# Fitting a helical minibinder to an exonuclease subunit

The small subunit of exodeoxyribonuclease 7 from Bacillus cereus presents a long helical surface where hydrophobic side chains lie among charged ones, many of them acidic. A binder has to cover nonpolar surface without stranding polar groups away from water. All structures and binding effects described here come from computational prediction, not laboratory measurement.

Target sequence: MENKLSFEEAISQLEHLVSKLEQGDVPLEEAISYFKEGMELSKLCDEKLKNVQEQMAVILGEDGELEPFTALGDEA

Starting binder, 74 residues in three helices: MDYEARFLRSLRSLRRAGALTDEDVVRLIRGFLRFEIREYRREERRLIAAGEREAEGDEELRREFEEIIRRFLN

Here is the predicted structure of the unmutated complex.
């Protein structure tokens, strides 16, 4: 389980994969392997962001109901 | 369906049909990962800004949000 990486560390590893792809002459099968590694890192990033959002929502009120969309003021 | 798997399958199909070279596929994979990075950084900024806005004028709430971010993101 790769959840021990911080969000910034996971982003840095994604940027490293992109950097490898930028070096040129990457065979297709290696690029696909890097993409698969990237998908695992993306899942970690997604879970960390969801966790933060859920914990903020818990503090503000009811779980999952406070929302990503509270920013616009008086949303009914 | 996992959009990442669908993306890869689409690239392979176009390559086999002769519509994309190997270099094209590599370039699209790089672009996809770079897009993902940008979107995750944007979402991170959005969550931080939302927390700061919700905690405006409430120092204790601000500290709680900063601790959540540190604990779960860093």
């Amino acid at each position: 389980m790769e959840n021990k990486l911080s969000f910034e560390e996971a982003i840095s590893q994604l940027e490293h994969l992109v950097s490898k792809l930028e070096q040129g002459d990457v065979p297709l099968e290696e690029a696909i392997s890097y993409f698969k590694e990237g998908m695992e890192l993306s899942k970690l990033c997604d879970e960390k962001l969801k966790n933060v959002q859920e914990q903020m929502a818990v503090i503000l009120g009811e779980d999952g109901e406070l929302e990503p969309f509270t920013a616009l003021g008086d949303e009914a | 369906m996992d959009y990442e798997a669908r993306f890869l399958r689409s690239l392979r199909s176009l390559r086999r049909a002769g519509a994309l070279t190997d270099e094209d596929v590599v370039r699209l994979i790089r672009g996809f990962l770079r897009f993902e990075i940008r979107e995750y950084r944007r979402e991170e900024r959005r969550l931080i800004a939302a927390g700061e806005r919700e905690a405006e004028g409430d120092e204790e709430l601000r500290r709680e949000f900063e601790e959540i971010i540190r604990r779960f993101l860093n």

Mutations always refer to the binder. Each variant is built on the running best and replaces it only if predicted to bind better.

## The surface around target F35

With V26L, I29F and L33Y applied, binding is predicted to weaken. On binder helix 2, L26 and F29 touch the same residues as their predecessors. Y33 trades target V18 for L14 and F35 and forms hydrogen bonds to the target backbone. Despite those bonds, rings may be too bulky where the helices meet.

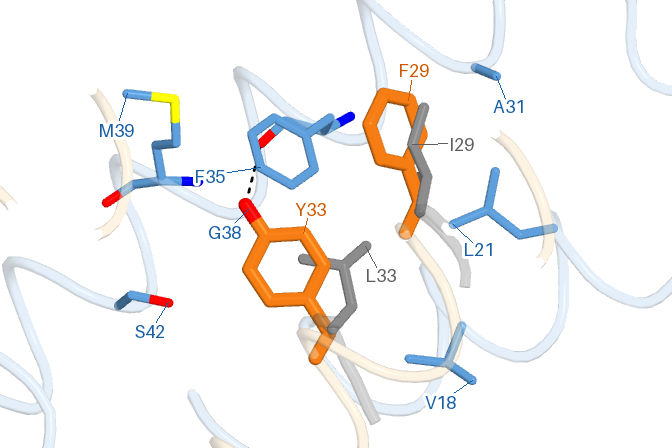
L33Y and I29F near target A31, F35 and G38, with old side chains gray, new ones orange and target residues blue. Each close-up shows one of several predicted models, with close polar atoms joined by dashes; the text follows the consensus of the predictions, so the two can differ.

The binder carrying E4L, F32I and E64V roughly matches the running best in modelled binding. Its position 4, on helix 1, exchanges target M39 for K36, I32 stays on target F35, and V64 settles against target I59. The added hydrophobicity brings no evident benefit.

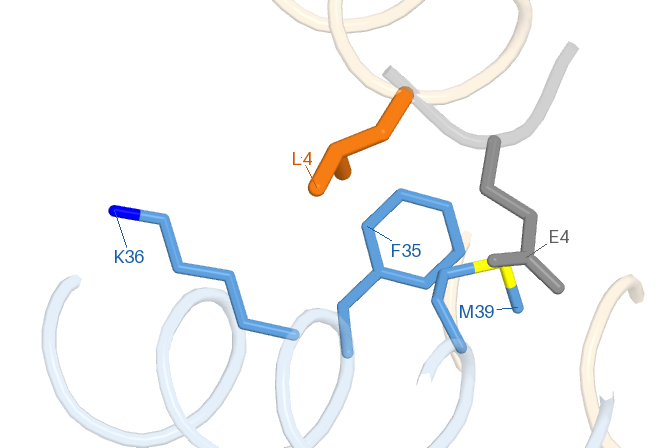
E4L near target F35, K36 and M39, with the old binder laid onto the new pose.

## The stretch from target L49 to L60

The R12Q, L47M, L61Y and F65V variant loses predicted affinity. On binder helix 3, F65 spans target M56, I59 and L60, whereas valine reaches only M56. That lost coverage may outweigh Y61's new hydrogen bonds to the target backbone and M47's added contact with target F69.

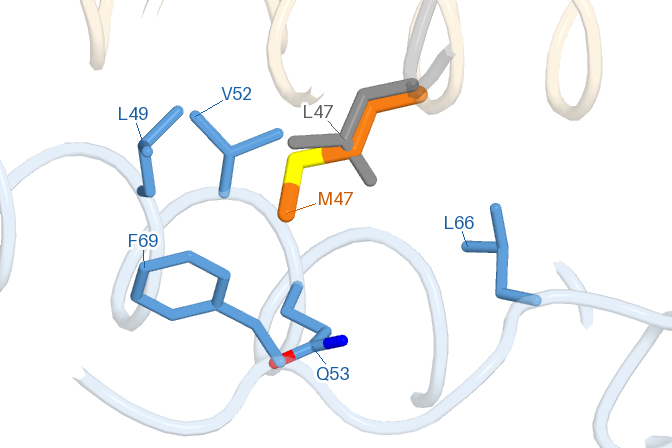
L47M beside target L49, V52, Q53 and F69.

The R27E, E36Y, G51A and F72A variant looks neither better nor worse in the prediction. Binder Y36 gains packing against target S42, and A51 against target M56, while A72 only grazes the region its ring covered. Gains and losses may cancel, or each may be small.

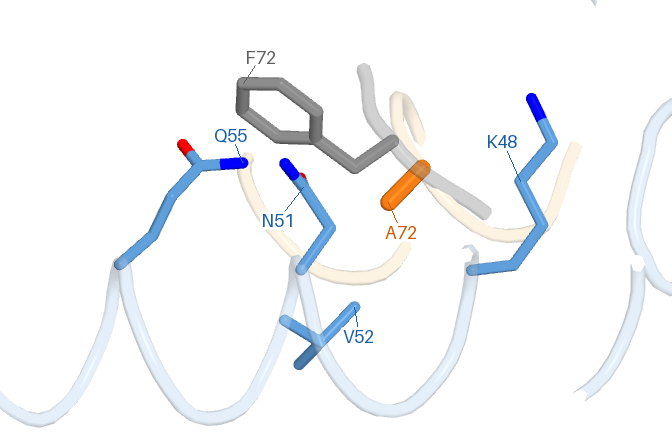
F72A beside target K48, N51, V52 and Q55.

## The patches at target F35 and M56

With I29W, L47Y and I69M applied, computed binding falls. Each new side chain reaches further: W29 to target L28, Y47 to target M56 and F69, and M69 to target V52. However, Y47 leaves target L49, and binder R15 and V25 lose target L28, suggesting that bulk displaces existing packing.

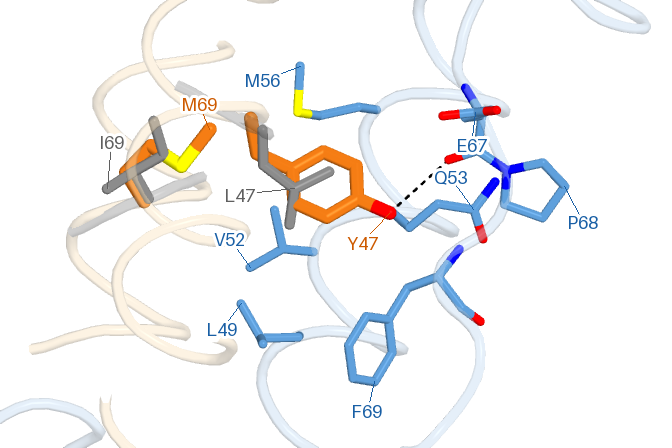
L47Y and I69M near target L49, V52 and M56.

The binder carrying D2E, I29L and F32H is predicted to outperform the running best, and all three mutations carry forward. Binder E2 has no stable contact, L29 keeps target A31, I32 and F35, and H32 adds target M39 alongside F35. Leucine's different branching may suit the helix without adding volume, though its contribution is not isolated.

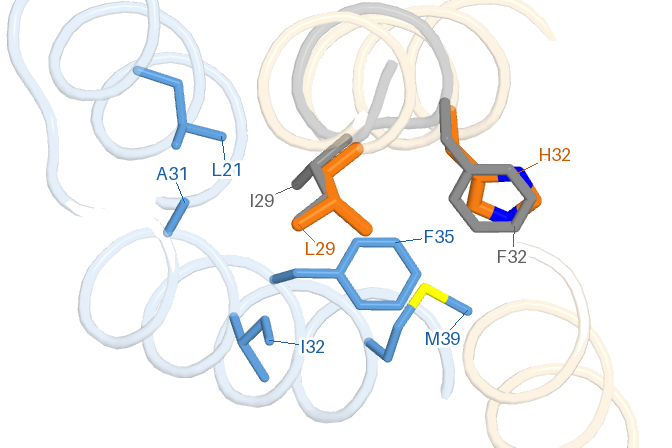
I29L and F32H near target A31, I32, F35 and M39.

The R53H, F65M and I69M variant keeps about the same predicted affinity. Binder position 53 stays off the target, M65 holds target M56 and L60 but loses I59, and M69 adds target V52. A long, flexible methionine seems a workable substitute for the ring at 65.

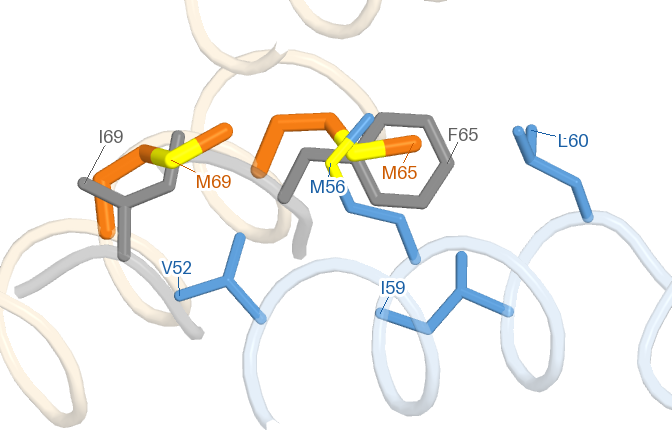
F65M and I69M beside target V52, M56, I59 and L60.

The Y40F, E54K and F65M variant looks level with the running best in modelled binding. Binder F40 loses tyrosine's hydrogen bonds to target S42 but retains its broad packing, suggesting that the hydroxyl is dispensable. K54 removes a negative charge near target E62, and M65 again gives up target I59.

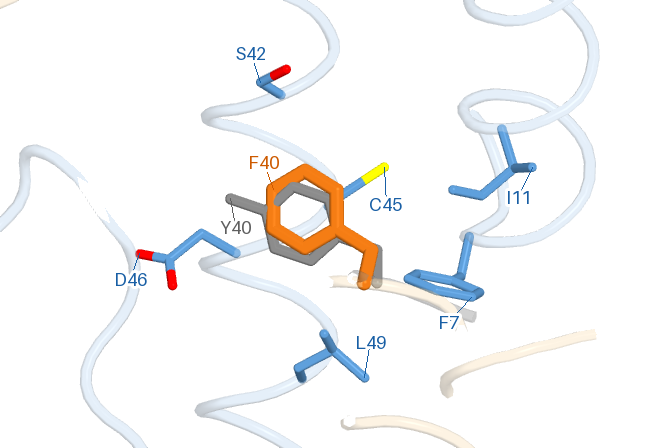
Y40F among target F7, S42, C45, D46 and L49.

With F7R, L8V and F65V applied, binding is expected to drop. Binder R7 abandons target F35, V8 exchanges target K36 for I32, and V65 retains only target I59. Both hydrophobic patches lose an aromatic partner, and either loss could be responsible.

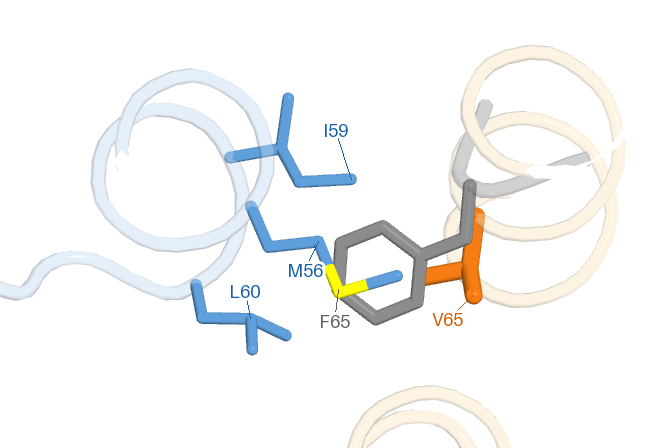
F65V beside target M56, I59 and L60.

The binder carrying M1S, G51A, E54K and I69F beats the running best in predicted binding and takes its place. Its S1 makes no lasting contact, A51 gains target M56, F69 spans target V52 and M56, and K54 keeps target L60 without the like charge near target E62. G51A and E54K each appeared in neutral variants, so the gain may depend on F69 or on the combination.

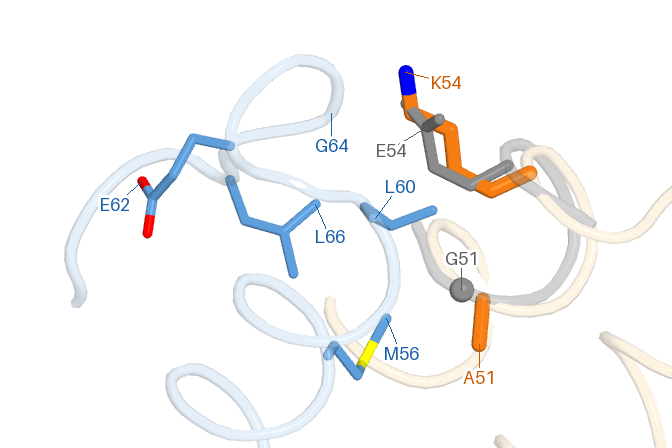
E54K and G51A near target M56, L60 and E62.

## Along binder helix 2

The H32L, R34W and E36M variant roughly holds its computed affinity. Binder W34 loses the salt bridge to target E22, and M36 gives up a hydrogen bond to target S42 while covering target M39, which L32 leaves. New salt bridges from binder R46 and K54 may compensate.

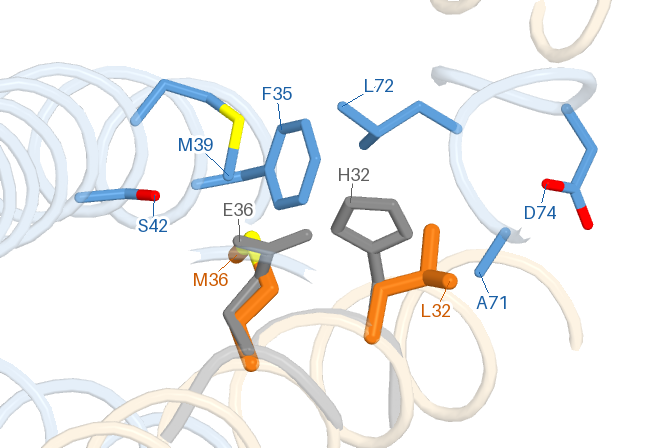
E36M and H32L near target F35, M39 and S42.

The I37H, E39M and R46Y variant looks no stronger or weaker in the prediction. Binder H37 preserves isoleucine's contacts with target I11, L14 and E15, so this partly polar spot apparently accepts histidine. M39 reaches target A71, while Y46 exchanges a hydrogen bond to target Q53 for one to the backbone of target E67.

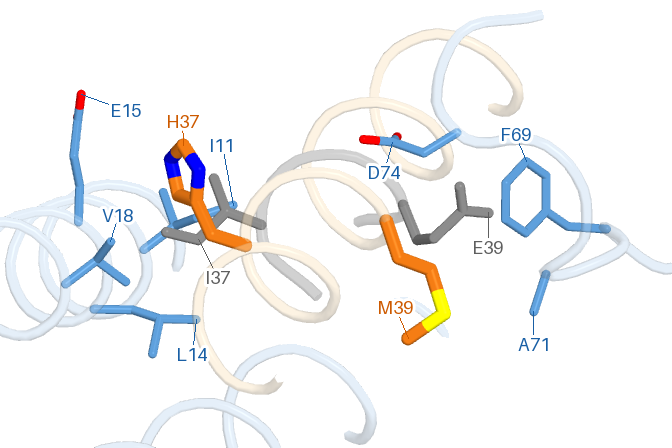
I37H and E39M near target I11, L14, E15 and A71.

With R30K, L33W, E36W and L47W applied, predicted binding falls sharply. Binder K30 and W36 lose hydrogen bonds to target L21 and S42, respectively, and W47 leaves target L49 and V52. W33 loses target V18 and lies across target F35, G38, M39 and S42. Glycine lets a neighbouring helix approach closely, so tryptophan opposite it may act as a wedge, although no single mutation can be blamed.

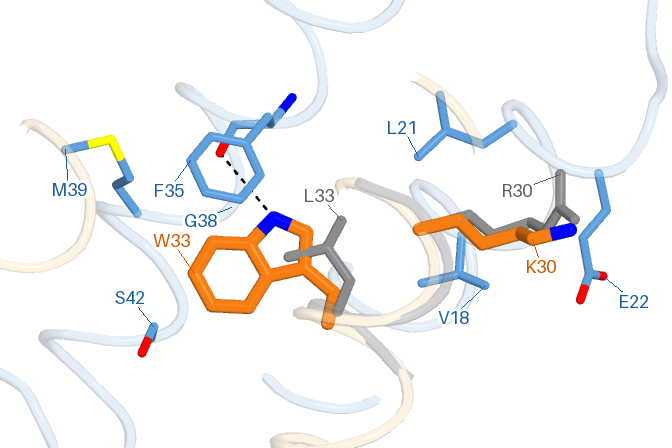
L33W and R30K near target V18, L21, F35 and G38.

The R12L, V26I and R30A variant is modelled as a better binder and becomes the running best. Its L12 rests on target I32, which arginine only brushed, and I26 extends from target A31 to L21 and L28. A30 keeps only its packing against target L21, shedding a hydrogen bond. Nonpolar side chains may suit this hydrophobic region better than two long, charged arginines.

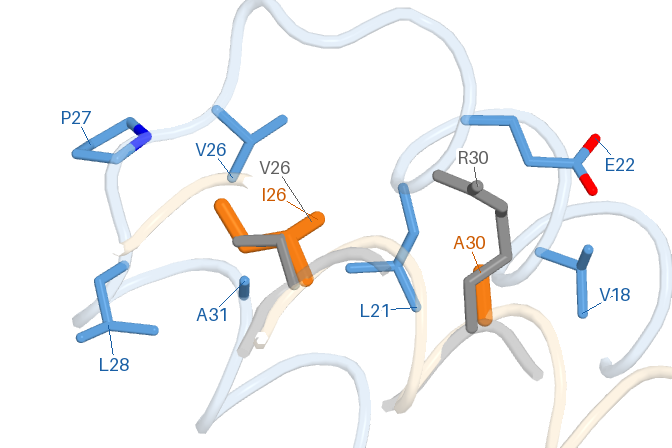
V26I and R30A near target L21, E22, L28 and A31.

The binder carrying S1M, I26V, E36Y and F72A about equals the running best in predicted binding. Its V26 retains all of isoleucine's partners, hinting that the preceding gain owes more to R12L or R30A. M1 and Y36 reach the target's tail, the latter leaving target S42, and A72 trades target Q55 for V52.

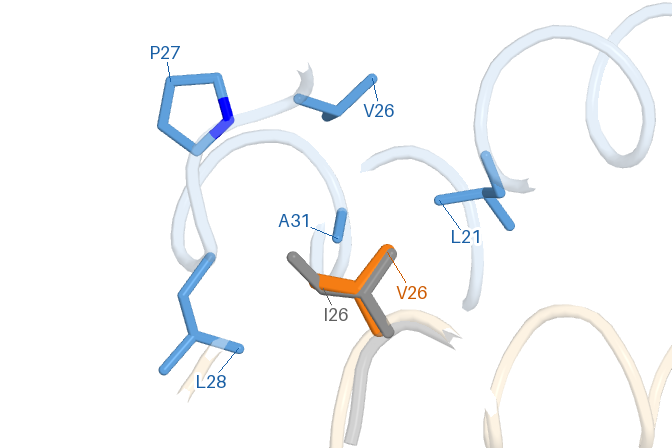
I26V beside target L21, L28 and A31.

The E36V, Y40R and E44V variant shows little change in expected affinity. Binder R40 still lies against target F7, C45 and L49 and forms a salt bridge with target D46, so its hydrocarbon stem and charged tip may together replace tyrosine. V44 removes a like charge near target E8, while V36 moves from target S42 to L72.

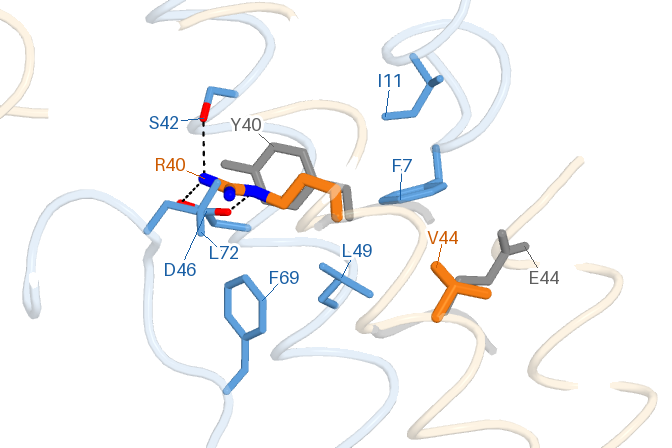
Y40R and E44V near target F7, S42, D46 and L49.

## The whole interface

The overall best is the R12L, V26I and R30A variant, which also inherits M1S, D2E, I29L, F32H, G51A, E54K and I69F. It is predicted to bind far better than the starting design, and its interface is modelled with confidence.

Final sequence: SEYEARFLRSLLSLRRAGALTDEDVIRLLAGHLRFEIREYRREERRLIAAAERKAEGDEELRREFEEIFRRFLN

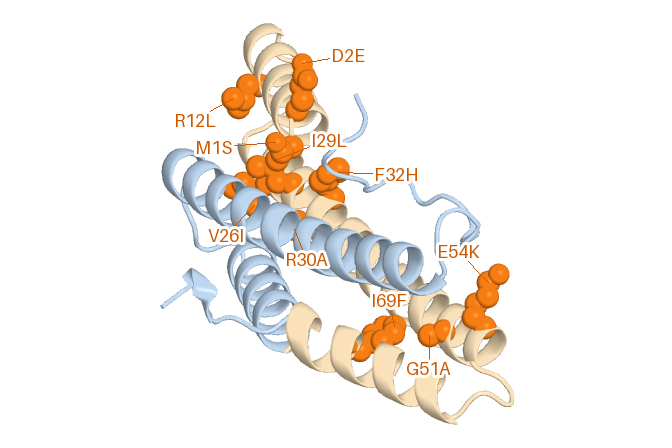
The final complex, with the target pale blue, the binder pale orange and side chains that differ from the start as orange spheres.

Because mutations come in groups, preferences at single positions are inferences. Around target L21, L28, I32 and F35, the predictions favor modest aliphatic side chains on the binder: L12, isoleucine or valine at 26, L29, A30 and L33, with H32 alongside. Along target L49 to L60, they favor binder L47, a small A51, K54, and broad hydrophobic cover from F65 and F69, with methionine tolerated at 65.

Between these patches, binder position 40 packs widely whether it is tyrosine, phenylalanine or arginine. Binder R41 pairs with target E8 and E15, and binder L73 holds target F7, though neither position is varied.

The predictions argue against aromatic rings at binder positions 29 and 33, longer or bulkier replacements for L47, and valine at 65. They favor side chains sized to the space available over those that merely add contacts or hydrogen bonds.